Researcher: The target is the YCII-related domain-containing protein from Sphingobacteriales bacterium UPWRP_1: MLTTNPKINFTHEGTAMAVTPDYINAQIAKMKTYTLLLLKSGPNRGNYTNDELNNLQAGHLKHIFEMKLSGKLSIVGPLLSNGNLRGIGIFNASEEEVTQLMAEDPSVKAGLLTVETHPWLGLPGDALPE

The starting nanobody, numbered sequentially, is: QVQLVESGGGSVQAGGSLRLSCAASGVIGEILSMGWFRQAPGKQREFVAAIDFVFRIIYYADSVKGRFTITRDNAKNTMYLQMDSLKPEDTAVYYCNAVDVNEHNEREEYWGQGTQVTVSS

The predicted pose of the binder on its target:
Amino acid sequence: MLTTNPKINFTHEGTAMAVTPDYINAQIAKMKTYTLLLLKSGPNRGNYTNDELNNLQAGHLKHIFEMKLSGKLSIVGPLLSNGNLRGIGIFNASEEEVTQLMAEDPSVKAGLLTVETHPWLGLPGDALPE
Amino acid sequence: QVQLVESGGGSVQAGGSLRLSCAASGVIGEILSMGWFRQAPGKQREFVAAIDFVFRIIYYADSVKGRFTITRDNAKNTMYLQMDSLKPEDTAVYYCNAVDVNEHNEREEYWGQGTQVTVSS
Repeated sequence: MLTTNPKINFTHEGTAMAVTPDYINAQIAKMKTYTLLLLKSGPNRGNYTNDELNNLQAGHLKHIFEMKLSGKLSIVGPLLSNGNLRGIGIFNASEEEVTQLMAEDPSVKAGLLTVETHPWLGLPGDALPE
Repeated sequence: QVQLVESGGGSVQAGGSLRLSCAASGVIGEILSMGWFRQAPGKQREFVAAIDFVFRIIYYADSVKGRFTITRDNAKNTMYLQMDSLKPEDTAVYYCNAVDVNEHNEREEYWGQGTQVTVSS
């Protein structure tokens, strides 16, 4: 039985895609390990004046965006809900490297935030939709 | 849906103090920030102070820093503005402002009716 069909085109992107077991397996096979950062409330917020908190926050944000520009940090943002979990980040870096990077964060140094990391399996190229 | 009710305005001599309050009701989602703006006759509304609930940071306009203190009571969804060392240039209608996230994940801004503060020399 011949398997050659000259009309078959592997680039028919306009074809409706079904979510089949083969599709799912292909997606899972593309996944890579990243690091999930969880930023949680730290114990020392009460130790600082409002001006000190503003300065620490500015330094924290500068550090965050430096890591984004370097390509190490991709998706990042604060939680809008009240609670101990304050923010998340997805890193293209090991847990050890993320811990080292976050040790330089002024808010972590000051004990305003604590760092928790988890290995995280993600699809390369995923982005927040517009 | 969100309603903001200011109270605590009034007349005071220069050097005096007043405490404004703003009570929020009808909150469906999470309040992201609350703040105070003021508008003197013939002038544009200007920022006074705000609490950012996401970053837990307080902001003050330079003109009021050191004299005004903003606080909140989480249990009552109420914000306060303690105004000390009042000056005639603080005379204005003070408006409470809040930013919320609605059920469609859209930010919405709400304003109170305003409360008059008059500081005489």

All structures and binding effects here come from a prediction model, not from laboratory measurement.

What's the likely effect of Phe55Tyr and Ile58Leu in the binder's CDR2?

Modeller: Likely a loss in binding. Neither the starting design nor this variant docks convincingly, so contacts can't explain it. The starting design remains the parent.

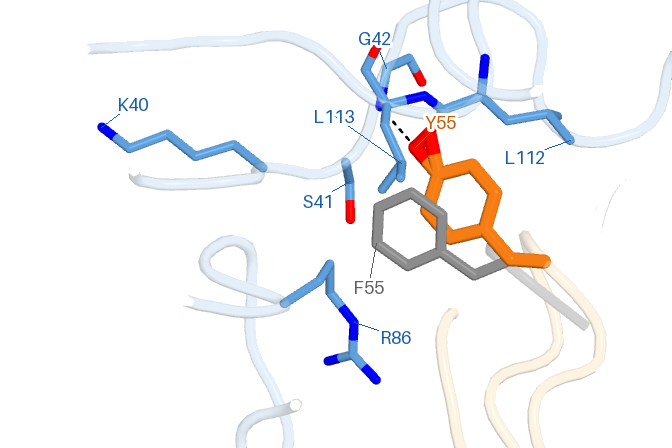
Phe55Tyr near target Ser41, Arg86 and Leu112, with the old binder overlaid on the new pose, the old side chain gray, the new one orange and the target's residues blue. Dashes in these pictures mark polar contacts in a single prediction; the text goes by what most predictions agree on, which may be fewer bonds.

Researcher: Does Glu30Tyr in CDR1, with Phe53Trp, Phe55Leu and Ile58Thr in CDR2, improve recognition?

Modeller: No, predicted recognition worsens. These edits remove a charge and reshape the hydrophobic side chains, but no reliable pose emerges.

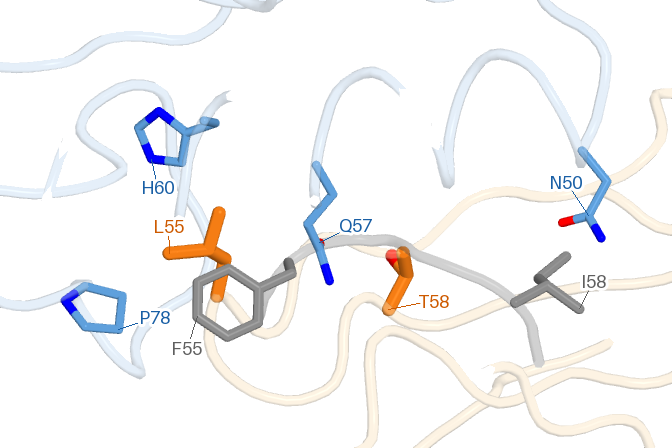
Phe55Leu and Ile58Thr near target Asn50, Gln57, His60 and Pro78.

Researcher: Are Glu30Gly, Leu32Phe, Phe53Leu and Ile57Met, in those same loops, likely to strengthen binding?

Modeller: No, they probably weaken it. The placement is still too uncertain to say why.

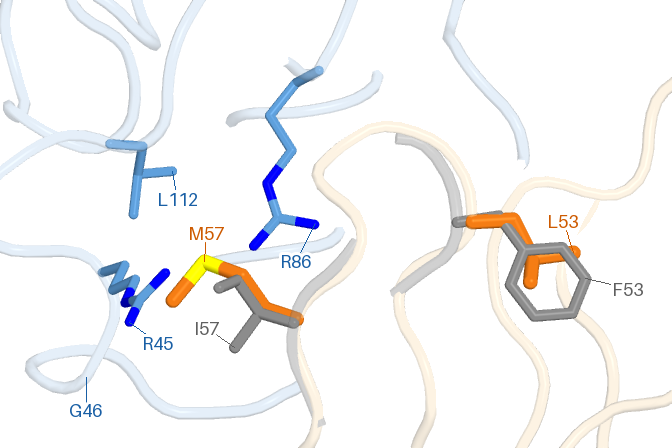
Ile57Met and Phe53Leu near target Arg45 and Arg86, with the old binder overlaid on the new pose.

Researcher: Suppose Glu30Asn, Ile57Met, Ile58Phe and, in CDR3, Glu106Lys were present. Would this be a poorer binder?

Modeller: No, a better one is predicted, and it becomes the parent. A defined pose now appears. Binder Phe58 lies against the target's helical Asn50, Leu53 and Asn54, with a backbone hydrogen bond to the last. Binder Met57 rests on target Asn54 and Gln57, and binder Asn30 on the target's loop residue Leu80. Lys106 finds no lasting partner. A broad aromatic ring plausibly suits that helix face, though no edit is isolated.

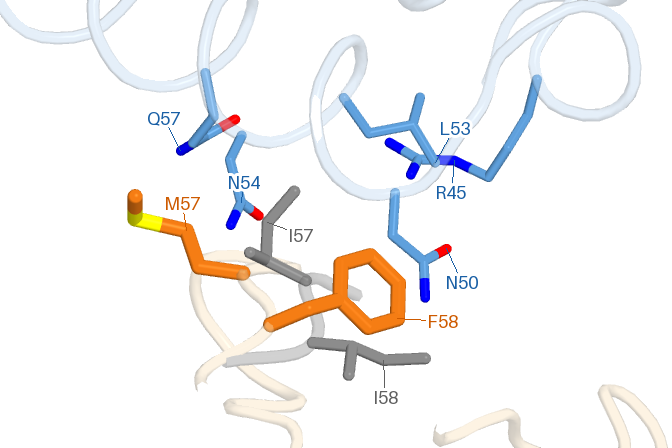
Ile58Phe and Ile57Met with target Asn50, Leu53, Asn54 and Gln57.

Researcher: Compare the parent with a variant carrying Asn30Asp, Val54Asn, Phe55Trp and Arg56Lys. Which binds more tightly?

Modeller: The parent, by a wide predicted margin. The variant has no dependable pose. In the parent, binder Val54 sits against target Pro78 and Leu80, and binder Asn30 also meets that leucine. Putting a polar amide and a charge beside this greasy patch may be costly.

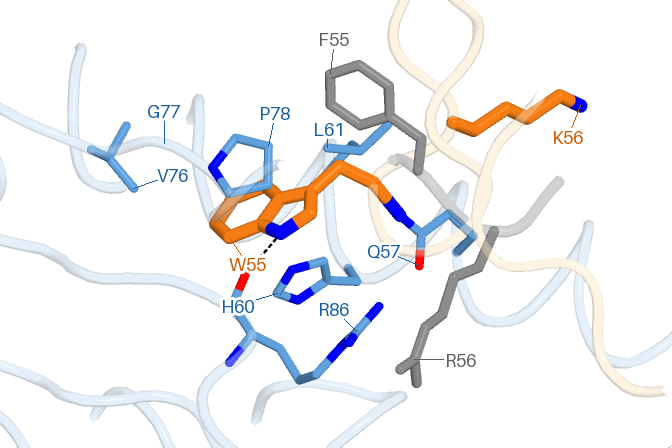
Phe55Trp and Arg56Lys near target Gln57, Leu61, Pro78 and Arg86.

Researcher: What's the likely effect of Val54Ile, Arg56Lys, Met57Leu and Phe58Met, all in CDR2?

Modeller: Likely a loss in binding. Binder Ile54 and Leu57 keep their predecessors' packing, but Met58 packs only against target Asn50, where the ring covered three residues. Binder Lys56 bonds to target Arg45 through the backbone and drops the bond to Ser41. Binder Phe55 also loses target Leu61 and its hydrogen bond to Gln57. The new bonds apparently don't make up for a looser fit along the helix.

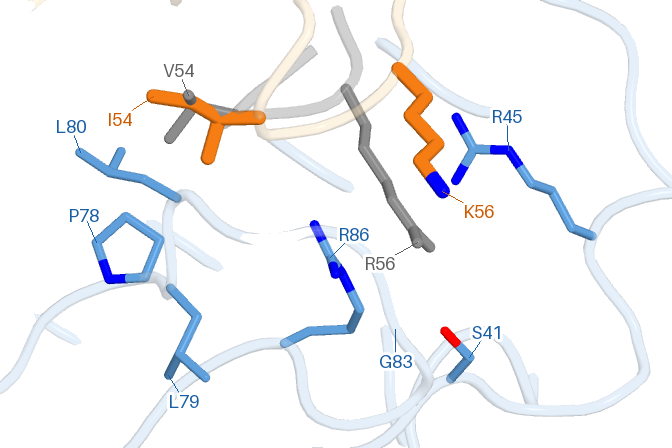
Arg56Lys and Val54Ile with target Arg45, Pro78, Leu80 and Arg86.

Researcher: Do Arg56Phe and Phe58Leu improve recognition?

Modeller: No, predicted recognition worsens sharply, and the pose becomes uncertain. Binder Arg56 had hydrogen-bonded to target Ser41, which phenylalanine's side chain can't do, and leucine offers the helix less surface than the ring did. Either could matter.

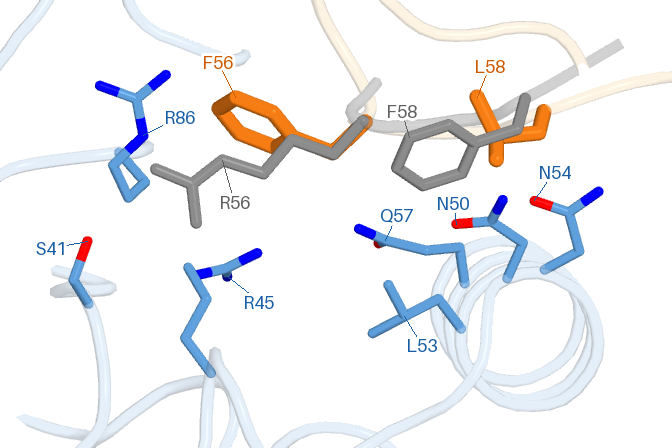
Arg56Phe and Phe58Leu near target Ser41, Arg45, Leu53 and Arg86.

Researcher: Are Asn30Pro, Val54Ala, Arg56Tyr and Phe58Trp likely to strengthen binding?

Modeller: No, they probably weaken it greatly, leaving no trustworthy pose. Alanine offers target Pro78 and Leu80 less to pack against, and tryptophan may crowd the helix, but four contacting positions change at once.

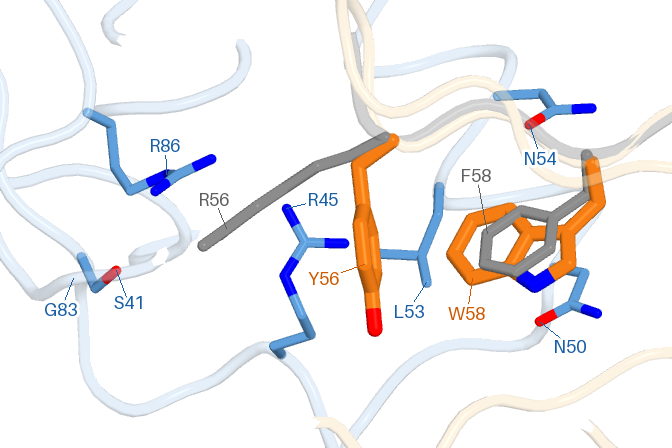
Arg56Tyr and Phe58Trp near target Arg45, Asn54 and Arg86, with the variant overlaid on the parent's pose.

Researcher: Suppose Arg56Glu and, in CDR3, Val101Leu were present. Would binding be poorer?

Modeller: No, it is predicted to be better, and this becomes the parent. Binder Arg56 sat close to two like charges, target Arg45 and Arg86. Glutamate forms salt bridges with both. Binder Leu101 packs against target Leu80, which the shorter valine only grazed. Binder Asn30 and Phe53 also gain hydrogen bonds, to target Asn82 and Arg86 respectively. Both edits make chemical sense, and their shares can't be separated.

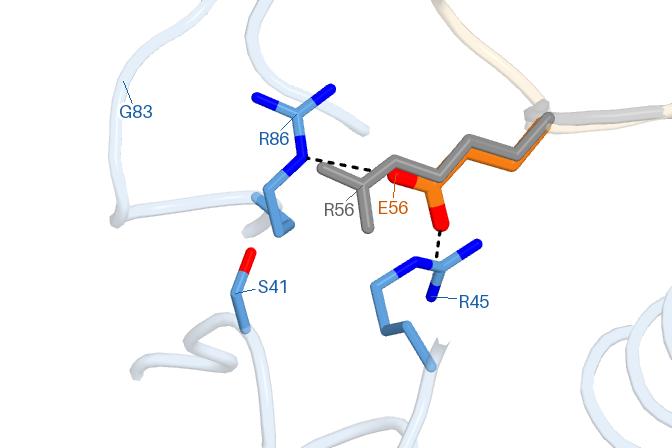
Arg56Glu with target Ser41, Arg45 and Arg86.

Researcher: Which binds more tightly, the parent or a variant with Phe55Trp and, in CDR3, Asn102Asp?

Modeller: The parent is predicted to. Like phenylalanine, binder Trp55 packs against target Leu61 and Pro78 and keeps the backbone bond to Gln57. Binder position 102 stays out of steady contact. The two hydrogen bonds gained last round disappear, but the contacts don't show which edit is responsible.

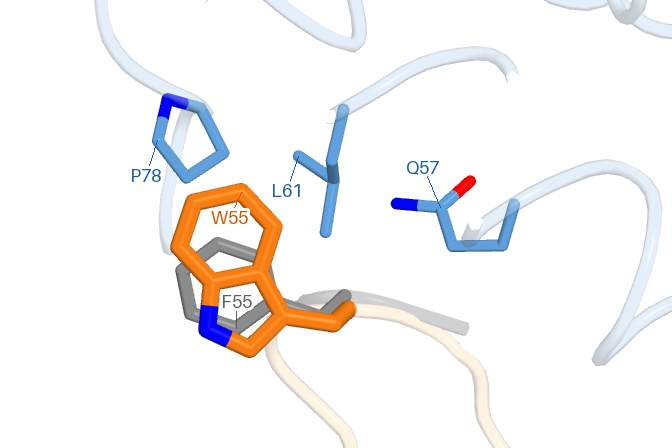
Phe55Trp with target Gln57, Leu61 and Pro78.

Researcher: What's the likely effect of Phe55Tyr and Glu56Asn?

Modeller: Likely a large loss in binding. Neutral Asn56 in the binder gives up both salt bridges, leaving a backbone bond to target Arg45. Binder Tyr55 loses target Leu61 and the hydrogen bond to Gln57, and CDR1 loses contacts with the target's Leu80 to Asn82 stretch. The missing charge is a plausible contributor.

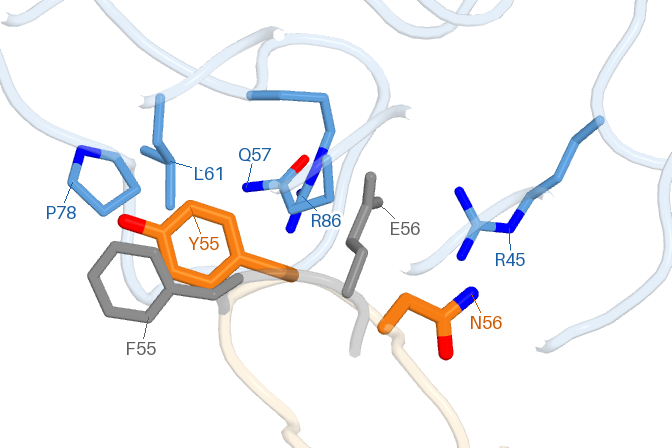
Phe55Tyr and Glu56Asn with target Arg45, Gln57, Leu61 and Arg86.

Researcher: Do Val54Ile, Phe55Leu, Phe58Glu and, in CDR3, Arg107Tyr improve recognition?

Modeller: No, predicted recognition is much worse, with no settled pose. Binder Arg107 only brushed target Leu80, so I suspect the removal of two CDR2 rings, especially as one is replaced by a charge beside target Leu53.

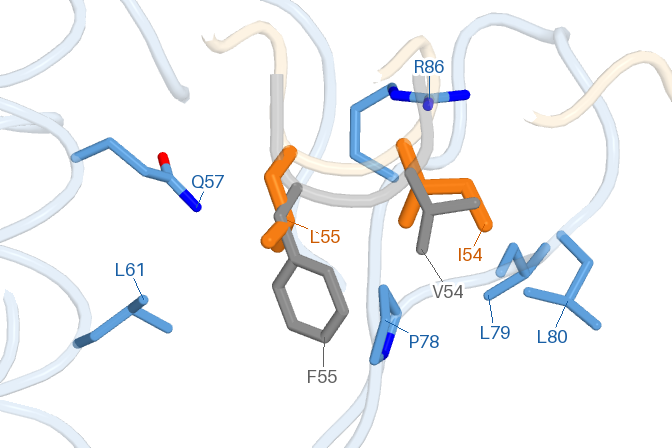
Val54Ile and Phe55Leu near target Leu61, Pro78 and Leu80, with the variant overlaid on the parent's pose.

Researcher: Are Ser33Ala in CDR1, Phe53Tyr and Phe55Trp in CDR2, and Val99Lys in CDR3 likely to strengthen binding?

Modeller: Yes, likely, and all four carry forward. Binder Tyr53 keeps the backbone bond to target Arg86, and binder Trp55 retains phenylalanine's contacts. Binder positions 33 and 99 have no stable contact before or after. Binder Glu56 adds packing against target Arg45, which hardly explains the gain. Trp55 has now appeared in both losing and winning variants, so its effect may depend on its companions.

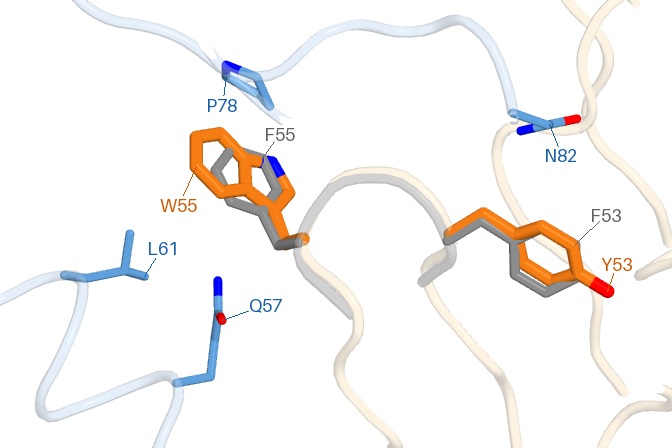
Phe55Trp and Phe53Tyr with target Gln57, Leu61, Pro78 and Asn82.

Researcher: Suppose Asn30Ser, Leu32Met, Tyr53Leu and Leu101Ile were present. Would this be a poorer binder?

Modeller: Yes, a far poorer one in the prediction. Both binder leucines had packed against target Leu80, and neither replacement does. Binder Ser30 loses target Ser81 and Asn82, binder Ile31 loses its backbone bond to that asparagine, and binder Leu53 scarcely reaches target Arg86. This loop seems to demand the right shape as well as the right polarity.

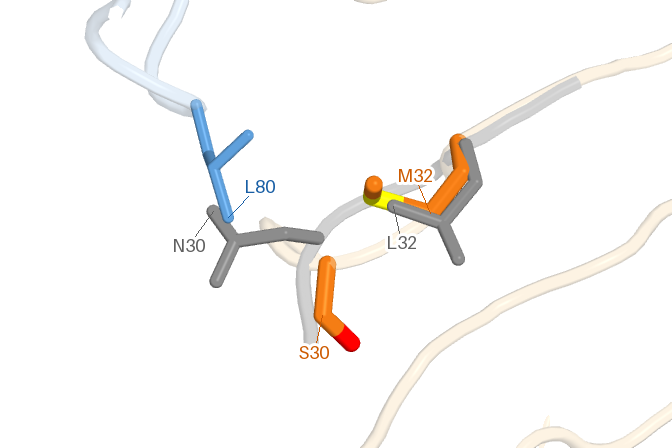
Asn30Ser and Leu32Met with target Leu80, the old binder overlaid on the new pose.

Researcher: Compare the parent with a variant carrying Asp100Ile and Asn105Gly in CDR3. Which binds more tightly?

Modeller: The variant is predicted to, so it becomes the parent. Neither position touches the target consistently, before or after. The edits might help CDR3 present its Leu101, but that is conjecture.

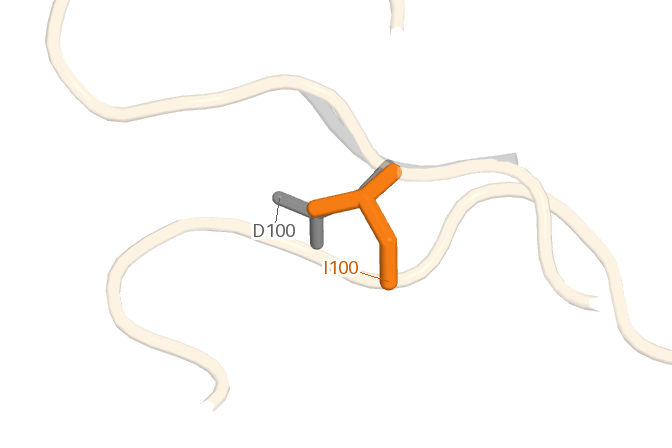
Asp100Ile, with no target residue close enough to be drawn.

Researcher: What's the likely effect of Ile31Ser, Tyr53Glu, Glu56Trp and Phe58Ser?

Modeller: Likely a large loss in binding, and the pose is no longer credible. Tryptophan can't form salt bridges with target Arg45 and Arg86, and serine is too small to cover the helix as binder Phe58 did. The other two edits alter residues that made backbone bonds, so the blame may be shared.

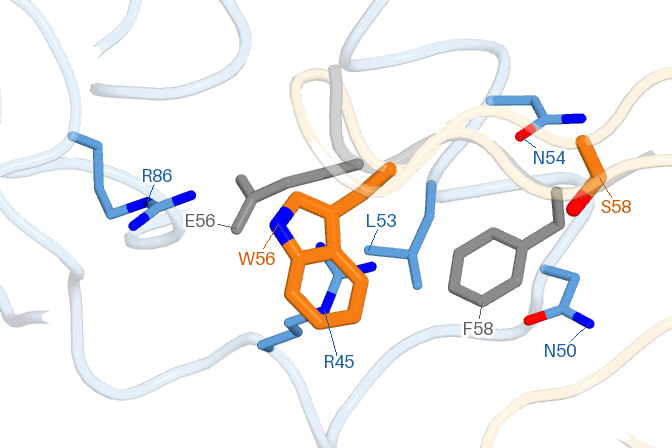
Glu56Trp and Phe58Ser near target Arg45, Leu53, Asn54 and Arg86.

Researcher: Do Phe58Pro and Leu101Met improve recognition?

Modeller: No, predicted recognition falls steeply. Binder Met101 still packs against target Leu80, but binder Pro58 keeps only target Asn50. Proline lacks both the aromatic surface and a backbone NH, which may explain the lost packing and the lost bond to target Asn54. Backbone bonds from binder Trp55 and Ile70 to the helix also vanish, despite a few new contacts elsewhere.

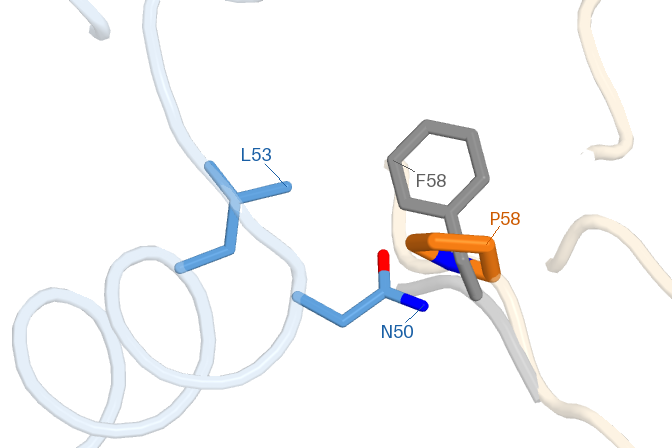
Phe58Pro with target Asn50 and Leu53, the old binder overlaid on the new pose.

Researcher: Which design is best overall?

Modeller: The parent established by Asp100Ile and Asn105Gly. It has a confident modelled interface and is predicted to bind far better than the starting design: QVQLVESGGGSVQAGGSLRLSCAASGVIGNILAMGWFRQAPGKQREFVAAIDYVWEMFYYADSVKGRFTITRDNAKNTMYLQMDSLKPEDTAVYYCNAKILNEHGKREEYWGQGTQVTVSS

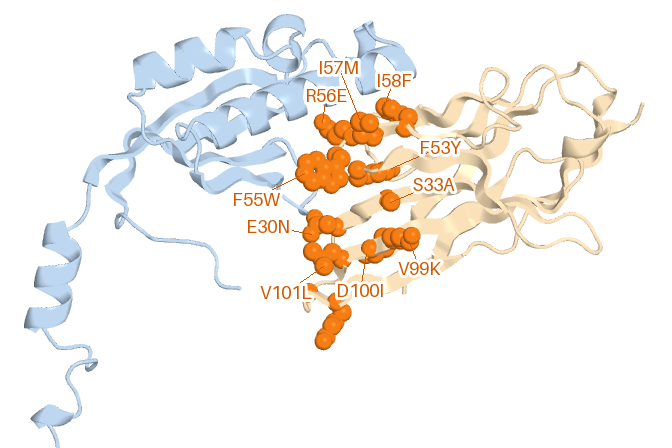
The final complex, with the target pale blue, the binder pale orange and side chains that differ from the start as orange spheres.

Researcher: What does this target want from a binder?

Modeller: The predictions favor an interface led by CDR2. Binder Glu56 supplies a negative charge between target Arg45 and Arg86. Binder Phe58 and Met57 cover the helix from target Asn50 to Gln57, while framework Tyr60 and Ile70 hydrogen-bond to its Asn50. Phenylalanine or tryptophan at binder position 55 spans target Leu61 and Pro78, and an aromatic residue at binder position 53 accompanies a backbone bond to target Arg86.

Around target Leu80, they favor hydrophobic packing from binder Leu32, Val54 and Leu101, with binder Asn30 and the Ile31 backbone bonding to target Asn82.

They disfavor replacing the binder's Phe58, giving up its Glu56 charge, or disturbing the packing around target Leu80, even with similar side chains. Every round combines edits, so these preferences remain inferences.